# Substitutions in a nanobody directed at an archaeal N-acetyltransferase

The target is an N-acetyltransferase, or possibly one domain of it, from a Candidatus Verstraetearchaeota archaeon: MSARNQESTYKPIIRESQGLIFIRLAPGKYAFLRYSVNEGKMFINEAYTPEEYRGRGLATKLMEAAVSYAKERNLKIIPVCSFARHYLNKHPELSNLFEQA

The starting binder is a nanobody (VHH): QVQLQESGGGLVQAGGSLRLSCAASGTFYRIFLMGWYRQAPGKERELVASIFGASVTDYADSVKGRFTISRDNAKNTVYLQMNSLKPEDTAVYYCAVEESIGGADGGAKTYWGQGTQVTVSS

In silico complex, binder last:
């Protein structure tokens, strides 16, 4: 099976006008990050994964999309929500991209 | 607490139309998902349509092409336009919203309306 098919199973979508990065899981079921951008900083304000979908790496995929988005736009990330702070702790190689909230 | 006020149900002949409205009010942080569910006698409650954020919609297969969900961005109000109604659409329709409880830890709380009866006669 191609890696491309597996990678696209849970592909995050970004809606900049709403400050959302999200994955459509099923009708009416979404995992998402909510963010804001101010003064060159991307604040990761909220993360949510429906309980029945937890443990599948969805919040991690959302953070990966946020990191890529921030790098592309030369933004620093402010990890406001606890998941974003946990992600930074697990990825010390990204410390130069993050600032403390 | 979120309070939901549904309106627009009633009796209609097959082939007719109804428009449901649901206004969310009260104290809340952020409503990220609004939708309509229905429950016919003896059946499980099922999703009819939902809207995530401002414009990302989902529909049950049985209503695609006939029903349209929309929301008013400023009023926390969701609408369901129901066209080409069929007797099998007869049910109590419930508005539901999901509020994020905010902050760094995430989480959501679901609120349900009291329901409005839609009856489609043949």
């Amino acid at each position: 099976m191609s890696a491309r098919n597996q990678e696209s199973t849970y592909k995050p979508i970004i809606r900049e006008s709403q400050g959302l990065i999200f994955i459509r899981l099923a009708p009416g079921k979404y995992a998402f990050l909510r963010y804001s951008v101010n003064e060159g900083k991307m604040f990761i304000n909220e993360a949510y994964t429906p309980e029945e979908y937890r443990g599948r790496g969805l919040a991690t995929k959302l953070m990966e999309a946020a990191v890529s988005y921030a790098k592309e736009r030369n933004l620093k990330i402010i990890p406001v929500c606890s998941f974003a702070r946990h992600y930074l702790n697990k990825h010390p190689e990204l410390s130069n991209l993050f600032e403390q909230a | 607490q979120v309070q939901l006020q549904e309106s627009g149900g009633g009796l209609v002949q097959a082939g007719g139309s109804l428009r449901l409205s649901c206004a969310a009010s009260g104290t809340f942080y952020r409503i990220f998902l609004m939708g309509w569910y229905r429950q016919a006698p003896g059946k499980e409650r099922e999703l009819v349509a939902s809207i995530f954020g401002a414009s990302v919609t989902d529909y049950a297969d049985s209503v695609k092409g006939r029903f349209t969900i929309s929301r008013d961005n400023a009023k926390n109000t969701v609408y369901l336009q129901m066209n080409s109604l069929k007797p099998e659409d007869t049910a109590v329709y419930y508005c539901a919203v999901e509020e994020s409880i905010g902050g760094a830890d995430g989480g959501a709380k679901t609120y349900w309306g009291q329901g409005t009866q839609v009856t489609v006669s043949s």

The site consists mainly of target β-strands bearing hydrophobic and aromatic residues (Leu20, Phe22, Tyr30, Phe32, Tyr48) alongside polar ones (Arg24, Arg34, Glu46), with neighbouring loops and helical Ser82. All three binder CDRs touch it. Numbering runs sequentially along each chain and follows no antibody scheme.

Every structure and outcome here is computed, and none rests on measurement. Each candidate is compared with the parent sequence, the best design up to that point.

## 1. Val56Ile/Ala104Tyr/Gly107Leu

Binder Val56 packs on target Phe22 and Tyr30, the Ala104 backbone hydrogen-bonds to target Ser82, and Gly107 grazes target Tyr48. For binding, the combination is predicted to be neutral, and the parent stays. Ile56 additionally reaches target Arg15, while Tyr104 and Leu107 find no lasting partner. Small gains and losses may cancel.

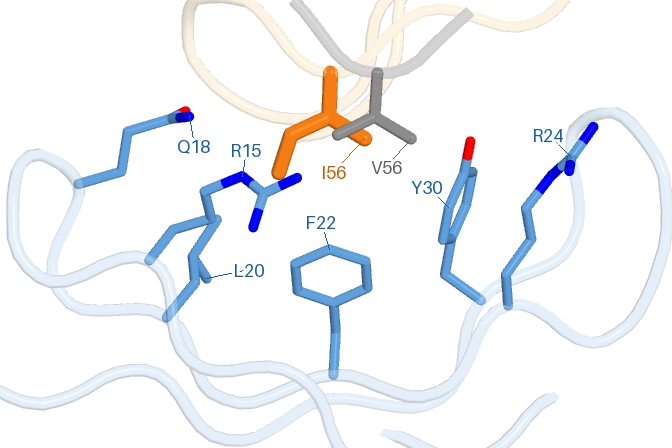
Val56Ile near target Arg15, Phe22 and Tyr30, with the old side chain gray, the new one orange and target residues blue. The close-ups each come from a single predicted structure, whose polar contacts are dashed; the discussion ignores those that don't recur across predictions.

## 2. Ala104Leu

Binder Ala104, in CDR3, offers its backbone to target Ser82. With leucine here, modelled binding is essentially unaffected, and the substitution is set aside. Leu104 trades the hydrogen bond for packing on target Phe83, while binder Asp105 gains contacts with target Thr49 and Arg54. The loop apparently has comparable alternative arrangements.

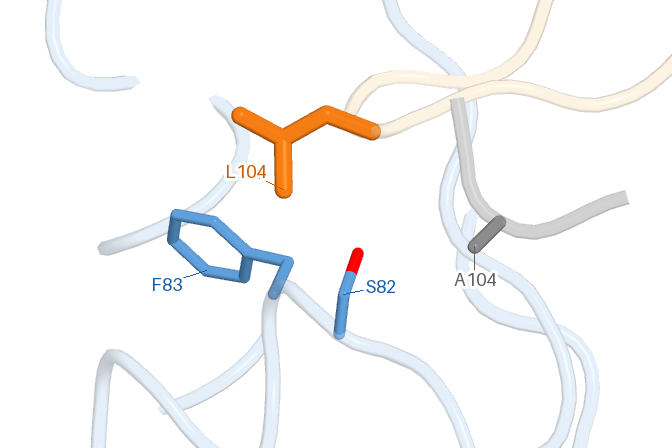
Ala104Leu beside target Ser82 and Phe83, with the old binder laid onto the new pose.

## 3. Arg30Phe/Ala54Thr/Lys109Glu

Binder Arg30 lies against the like-charged target Arg34, the Ala54 backbone hydrogen-bonds to target Gln18, and Lys109 has no steady contact. This candidate is predicted to bind far more strongly and becomes the parent.

Phe30 packs on target Leu20, Phe32 and Arg34, plausibly replacing repulsion with hydrophobic burial. Thr54 keeps the backbone bond and adds packing and another hydrogen bond to Gln18, while Glu109 remains unengaged. The individual contributions cannot be separated.

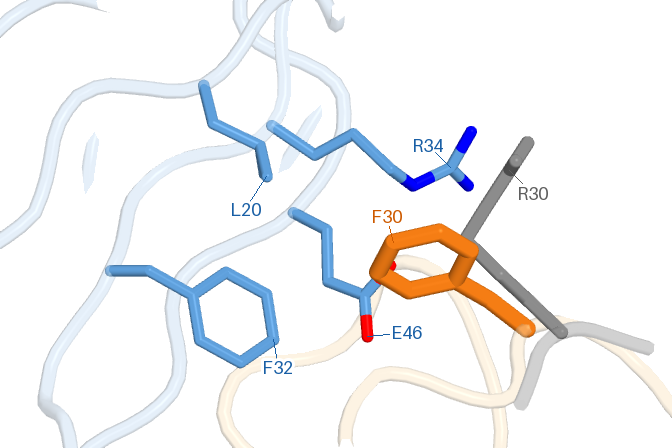
Arg30Phe among target Leu20, Phe32, Arg34 and Glu46.

## 4. Phe52His

Binder Phe52, in CDR2, rests on target Leu20, Phe22, Tyr30 and Phe32. Predicted binding after the substitution is sharply reduced, so phenylalanine stays. No reliable complex emerges. The smaller, more polar imidazole is probably a poor match for this hydrophobic cluster.

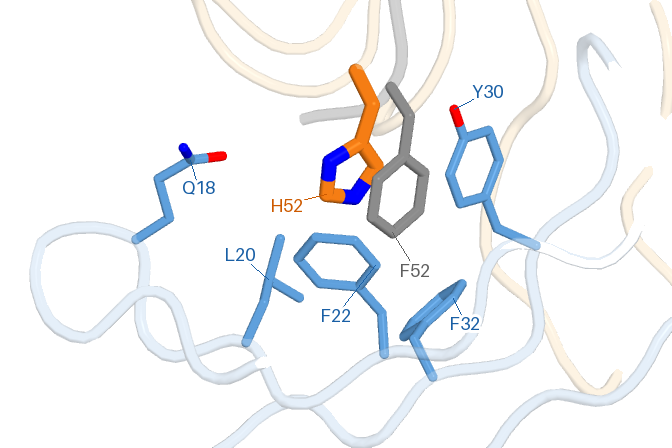
Phe52His, laid onto the parent's pose, with target Leu20, Phe22, Tyr30 and Phe32.

## 5. Ser50Phe

Binder Ser50 only brushes target Gly28. With phenylalanine in its place, binding is expected to decrease, and the candidate is dropped. The ring makes no steady target contact. Its bulk may disturb neighbouring binder residues, but the contacts reveal no cause.

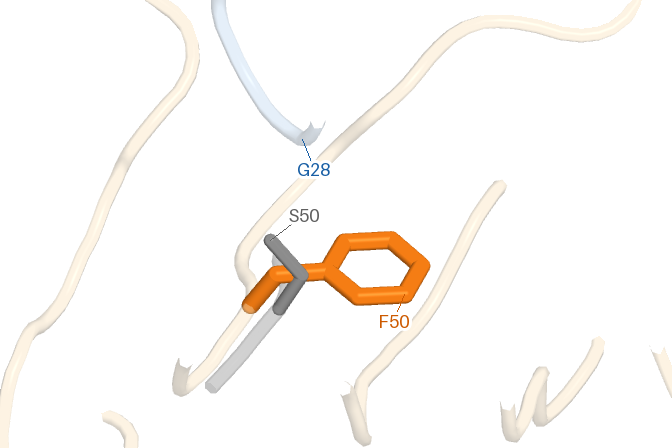
Ser50Phe near target Gly28.

## 6. Gly53Val

Binder Gly53 lies at the fringe of target Gln18 and Leu20. The substitution is predicted to be beneficial for binding and is carried forward.

The Val53 backbone now hydrogen-bonds to Gln18. Binder Thr54 gives up its own bonds to that residue and packs on target Arg15 and Phe22, while binder Phe52 loses contact with Leu20. Valine, being less flexible than glycine, may settle CDR2 into a better-fitting shape.

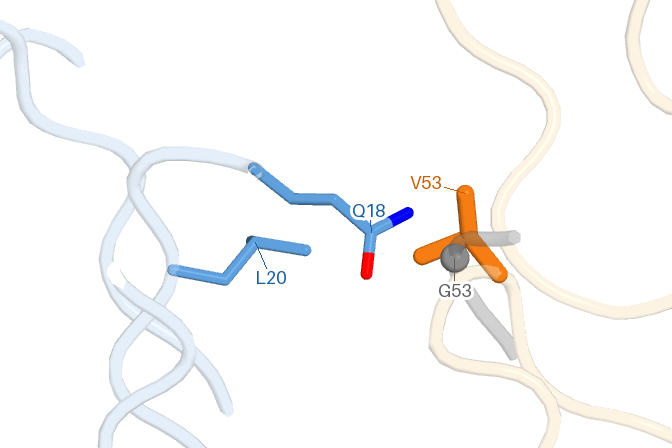
Gly53Val beside target Gln18 and Leu20.

## 7. Tyr29Phe/Leu33Ser/Val53Leu

Binder Tyr29 hydrogen-bonds to target Arg34, Leu33 packs on target Gly28 and Tyr30, and Val53 holds target Gln18 through its backbone. Modelled binding suffers greatly, and the parent is retained.

Phe29, lacking the hydroxyl, only skims Arg34, and Ser33 loses its packing. Leu53 touches target Gln18 and Leu20 without the hydrogen bond, and binder Thr54 and Val56 leave target Phe22. Any of these losses could contribute.

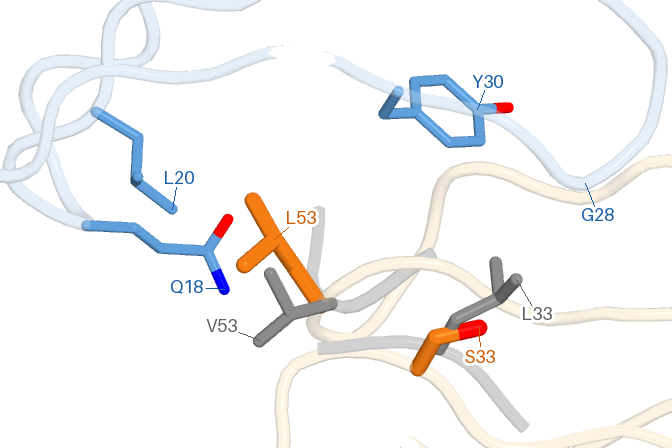
Val53Leu and Leu33Ser with target Gln18, Leu20, Gly28 and Tyr30.

## 8. Phe32Lys/Phe52Trp/Gly107Gln

Binder Phe32 packs on target Phe32 and Tyr48, binder Phe52 covers target Phe22, Tyr30 and Phe32, and Gly107 grazes target Tyr48 and Arg54. The candidate is expected to bind far more weakly and is discarded. Its placement on the target is uncertain. Either a charge among the rings or an oversized indole could be disruptive.

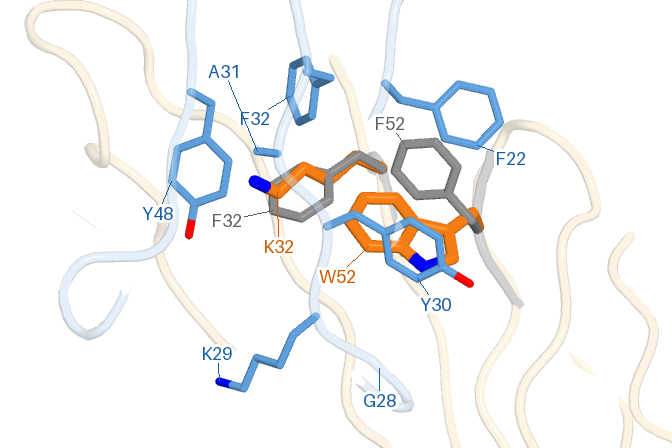
Phe52Trp and Phe32Lys, laid onto the parent's pose, near target Phe22, Tyr30, Phe32 and Tyr48.

## 9. Glu99Asp

Binder Glu99, in CDR3, has no persistent target contact. Computed binding after this shortening is greatly reduced, and glutamate is kept. The binder shifts on the target, with Asp99 just reaching target Tyr30. Glutamate may support the loop's shape, although the contacts do not explain so large an effect.

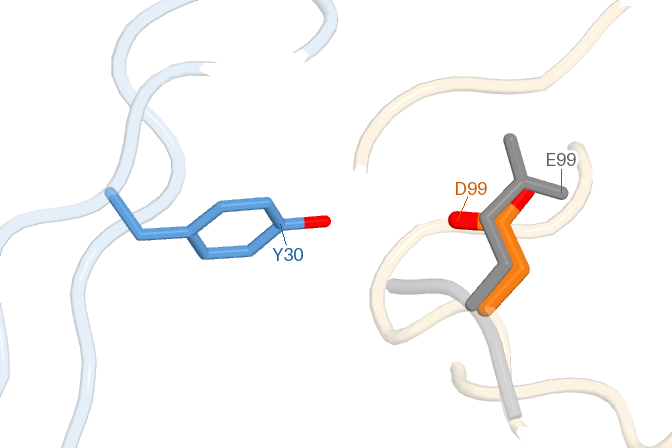
Glu99Asp near target Tyr30, with the old binder laid onto the new pose.

## 10. Tyr29Ile

Binder Tyr29, in CDR1, hydrogen-bonds to target Arg34. With isoleucine here, binding is expected to fall steeply, so the parent stands. No dependable pose is found. Isoleucine lacks both ring and hydroxyl, and the decline with Phe29 in candidate 7 is consistent with the hydroxyl mattering.

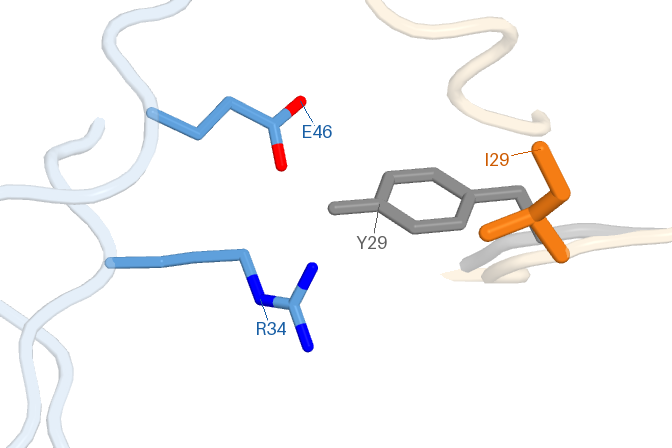
Tyr29Ile, laid onto the parent's pose, with target Arg34 and Glu46.

## 11. Phe32Leu/Ser100Asp/Asp105Lys

Binder Phe32 lies against target Phe32 and Tyr48, Ser100 hydrogen-bonds to target Glu46, and Asp105 has no steady partner in this parent. The combination is predicted to be highly detrimental and is not adopted. The complex cannot be modelled with confidence. Leucine removes an aromatic face and Asp100 would confront Glu46 with like charge, but neither effect is isolated.

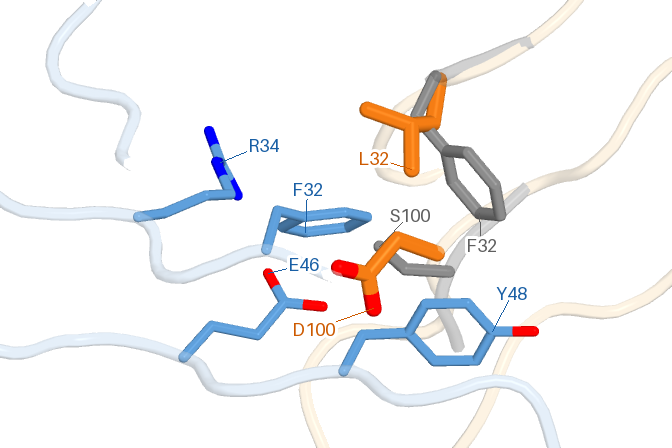
Phe32Leu and Ser100Asp, laid onto the parent's pose, with target Phe32, Arg34, Glu46 and Tyr48.

## 12. Phe32Lys

This candidate changes only binder Phe32, the partner of target Phe32 and Tyr48. Predicted binding suffers severely, and phenylalanine remains. Again no credible pose results, probably because a flexible, charged chain cannot replace ring packing. This substitution could alone account for candidate 8, leaving the effect of Trp52 unresolved.

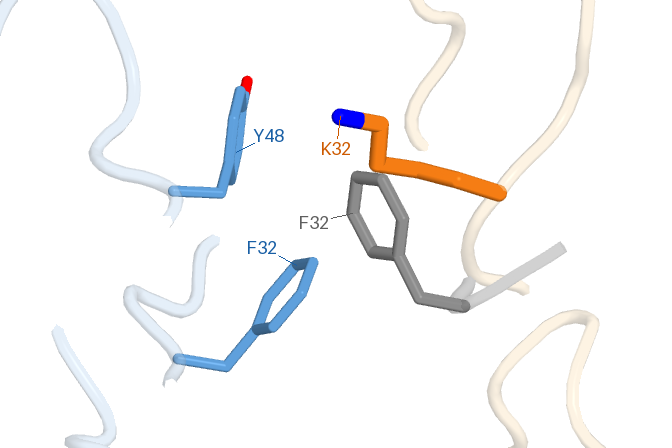
Phe32Lys beside target Phe32 and Tyr48.

## 13. Val56Leu

Binder Val56 contacts target Phe22 and Tyr30. The leucine candidate is expected to bind on par with the parent, which is kept. Leu56 retains Phe22 but loses Tyr30. Together with Ile56 in candidate 1, this suggests that the exact aliphatic shape matters little.

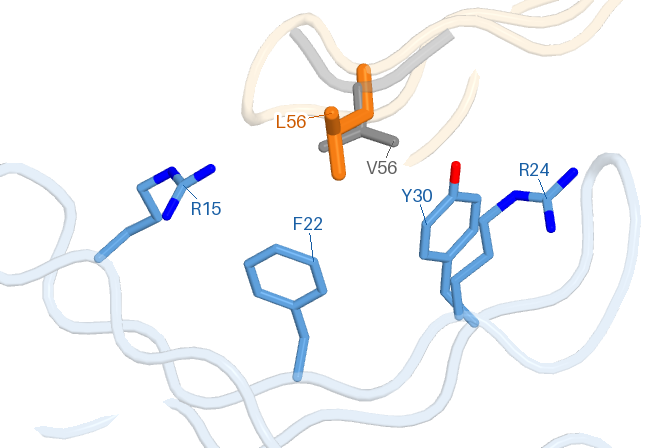
Val56Leu among target Arg15, Phe22, Arg24 and Tyr30.

## 14. Thr54Pro/Gly103Thr/Asp105Asn

Binder Thr54 packs on target Arg15, Gln18 and Phe22, Gly103 brushes target Glu46, and Asp105 is unengaged. Modelled binding is much reduced, and the candidate is set aside. None of the new residues holds a contact, and binder Val53 loses its bond to Gln18. Proline may distort CDR2, though the CDR3 substitutions could also contribute.

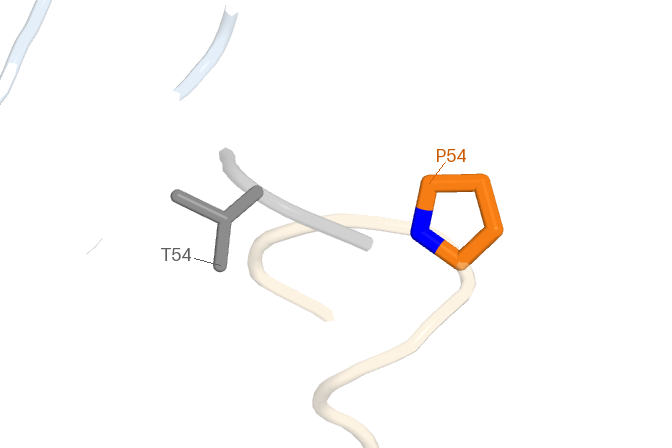
Thr54Pro, with the old binder laid onto the new pose and no target residue close enough to draw.

## 15. Ser55Asp

Binder Ser55, in CDR2, makes no steady target contact. With aspartate here, binding is expected to increase, and this candidate becomes the parent. Asp55 also lacks a partner, so direct contacts do not explain the gain. Longer-range attraction to target Arg15 and Arg24, or a steadier loop, is a possibility.

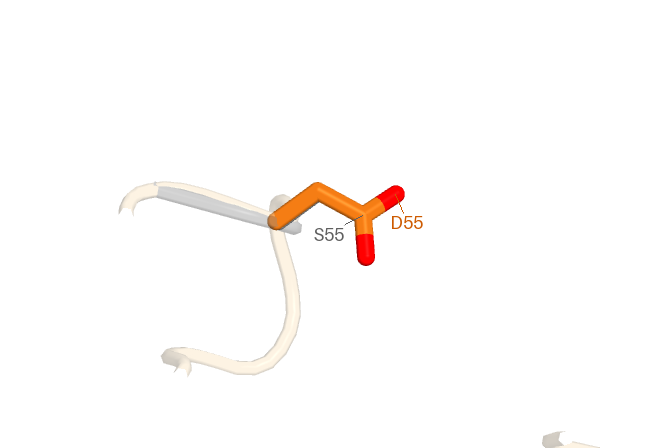
Ser55Asp, with no target residue close enough to draw.

## 16. Gly107Leu

Binder Gly107 makes only glancing contact with target Tyr48. The substitution is predicted to be neutral and is not retained. Leu107 touches Tyr48 just as lightly, suggesting that the added bulk finds no pocket to fill.

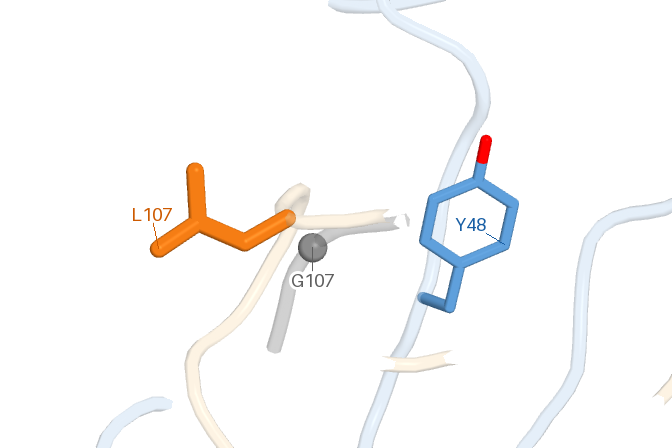
Gly107Leu near target Tyr48.

## 17. Tyr29Asn/Phe52Ser/Thr54Glu

Binder Tyr29 bonds to target Arg34, Phe52 covers target Phe22, Tyr30 and Phe32, and Thr54 packs on target Arg15 and Phe22. Computed binding suffers heavily, leaving the parent in place. No trustworthy pose is obtained. Removing two rings that each proved sensitive alone is a likely cause, and Glu54 cannot be judged separately.

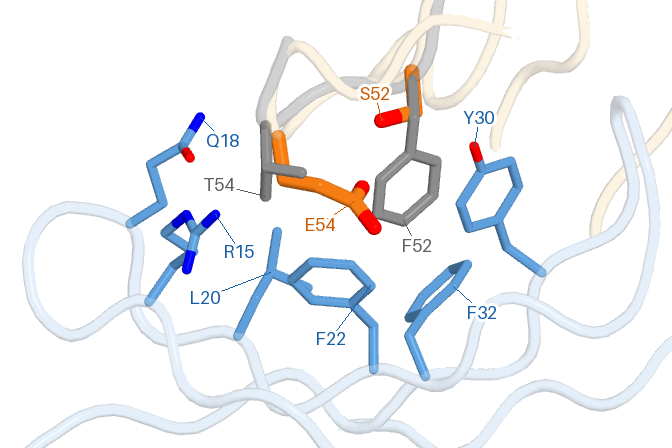
Thr54Glu and Phe52Ser, laid onto the parent's pose, with target Arg15, Phe22, Tyr30 and Phe32.

## 18. Ala104Ser

Binder Ala104 hydrogen-bonds through its backbone to target Ser82. The serine candidate is expected to bind about as well as the parent, and alanine stays. Ser104 both hydrogen-bonds to and packs on Ser82. As with leucine and tyrosine, the side chain here seems to matter little.

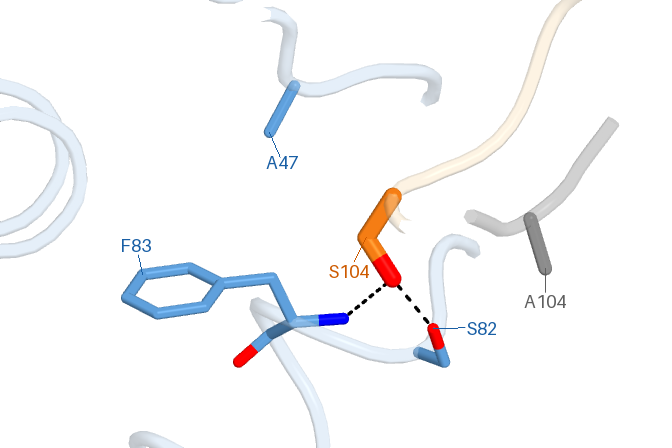
Ala104Ser near target Ala47, Ser82 and Phe83, with the old binder laid onto the new pose.

## The resulting design and the target's preferences

The best design is candidate 15, carrying Arg30Phe/Gly53Val/Ala54Thr/Ser55Asp/Lys109Glu: QVQLQESGGGLVQAGGSLRLSCAASGTFYFIFLMGWYRQAPGKERELVASIFVTDVTDYADSVKGRFTISRDNAKNTVYLQMNSLKPEDTAVYYCAVEESIGGADGGAETYWGQGTQVTVSS

Its interface is modelled with confidence, and it is predicted to bind far better than the starting nanobody.

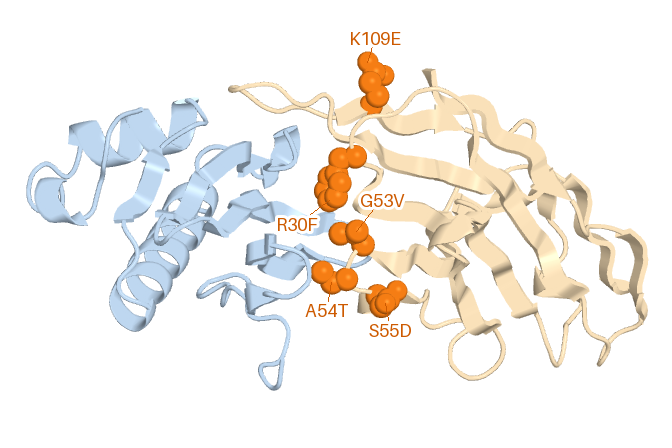
The final complex, with the target pale blue, the binder pale orange and side chains that differ from the start as orange spheres.

The predictions favor phenylalanines at binder positions 32 and 52 over the target's aromatic surface, and tyrosine at 29 to hydrogen-bond with target Arg34. Binder Phe30 also suits that surface, although its benefit appears only in combination. In CDR2 they favor Val53 bonding to target Gln18, Thr54 against target Arg15 and Phe22, aspartate at 55 and an aliphatic residue at 56.

Binder Asp58, never varied, forms a salt bridge with target Arg24 and hydrogen bonds to target Gly28 and Tyr30. Binder Leu33, Leu47 and Ala108 add packing, and Ser100 bonds to target Glu46, but none is tested alone. Binder positions 104 and 107 tolerate some change without predicted gain.

The predictions disfavor polar or charged replacements for binder Phe32 and Phe52, loss of Tyr29, a bulky ring at 50 and shortening of Glu99. More tentatively, they argue against proline at 54 and like charges facing target Arg34 or Glu46.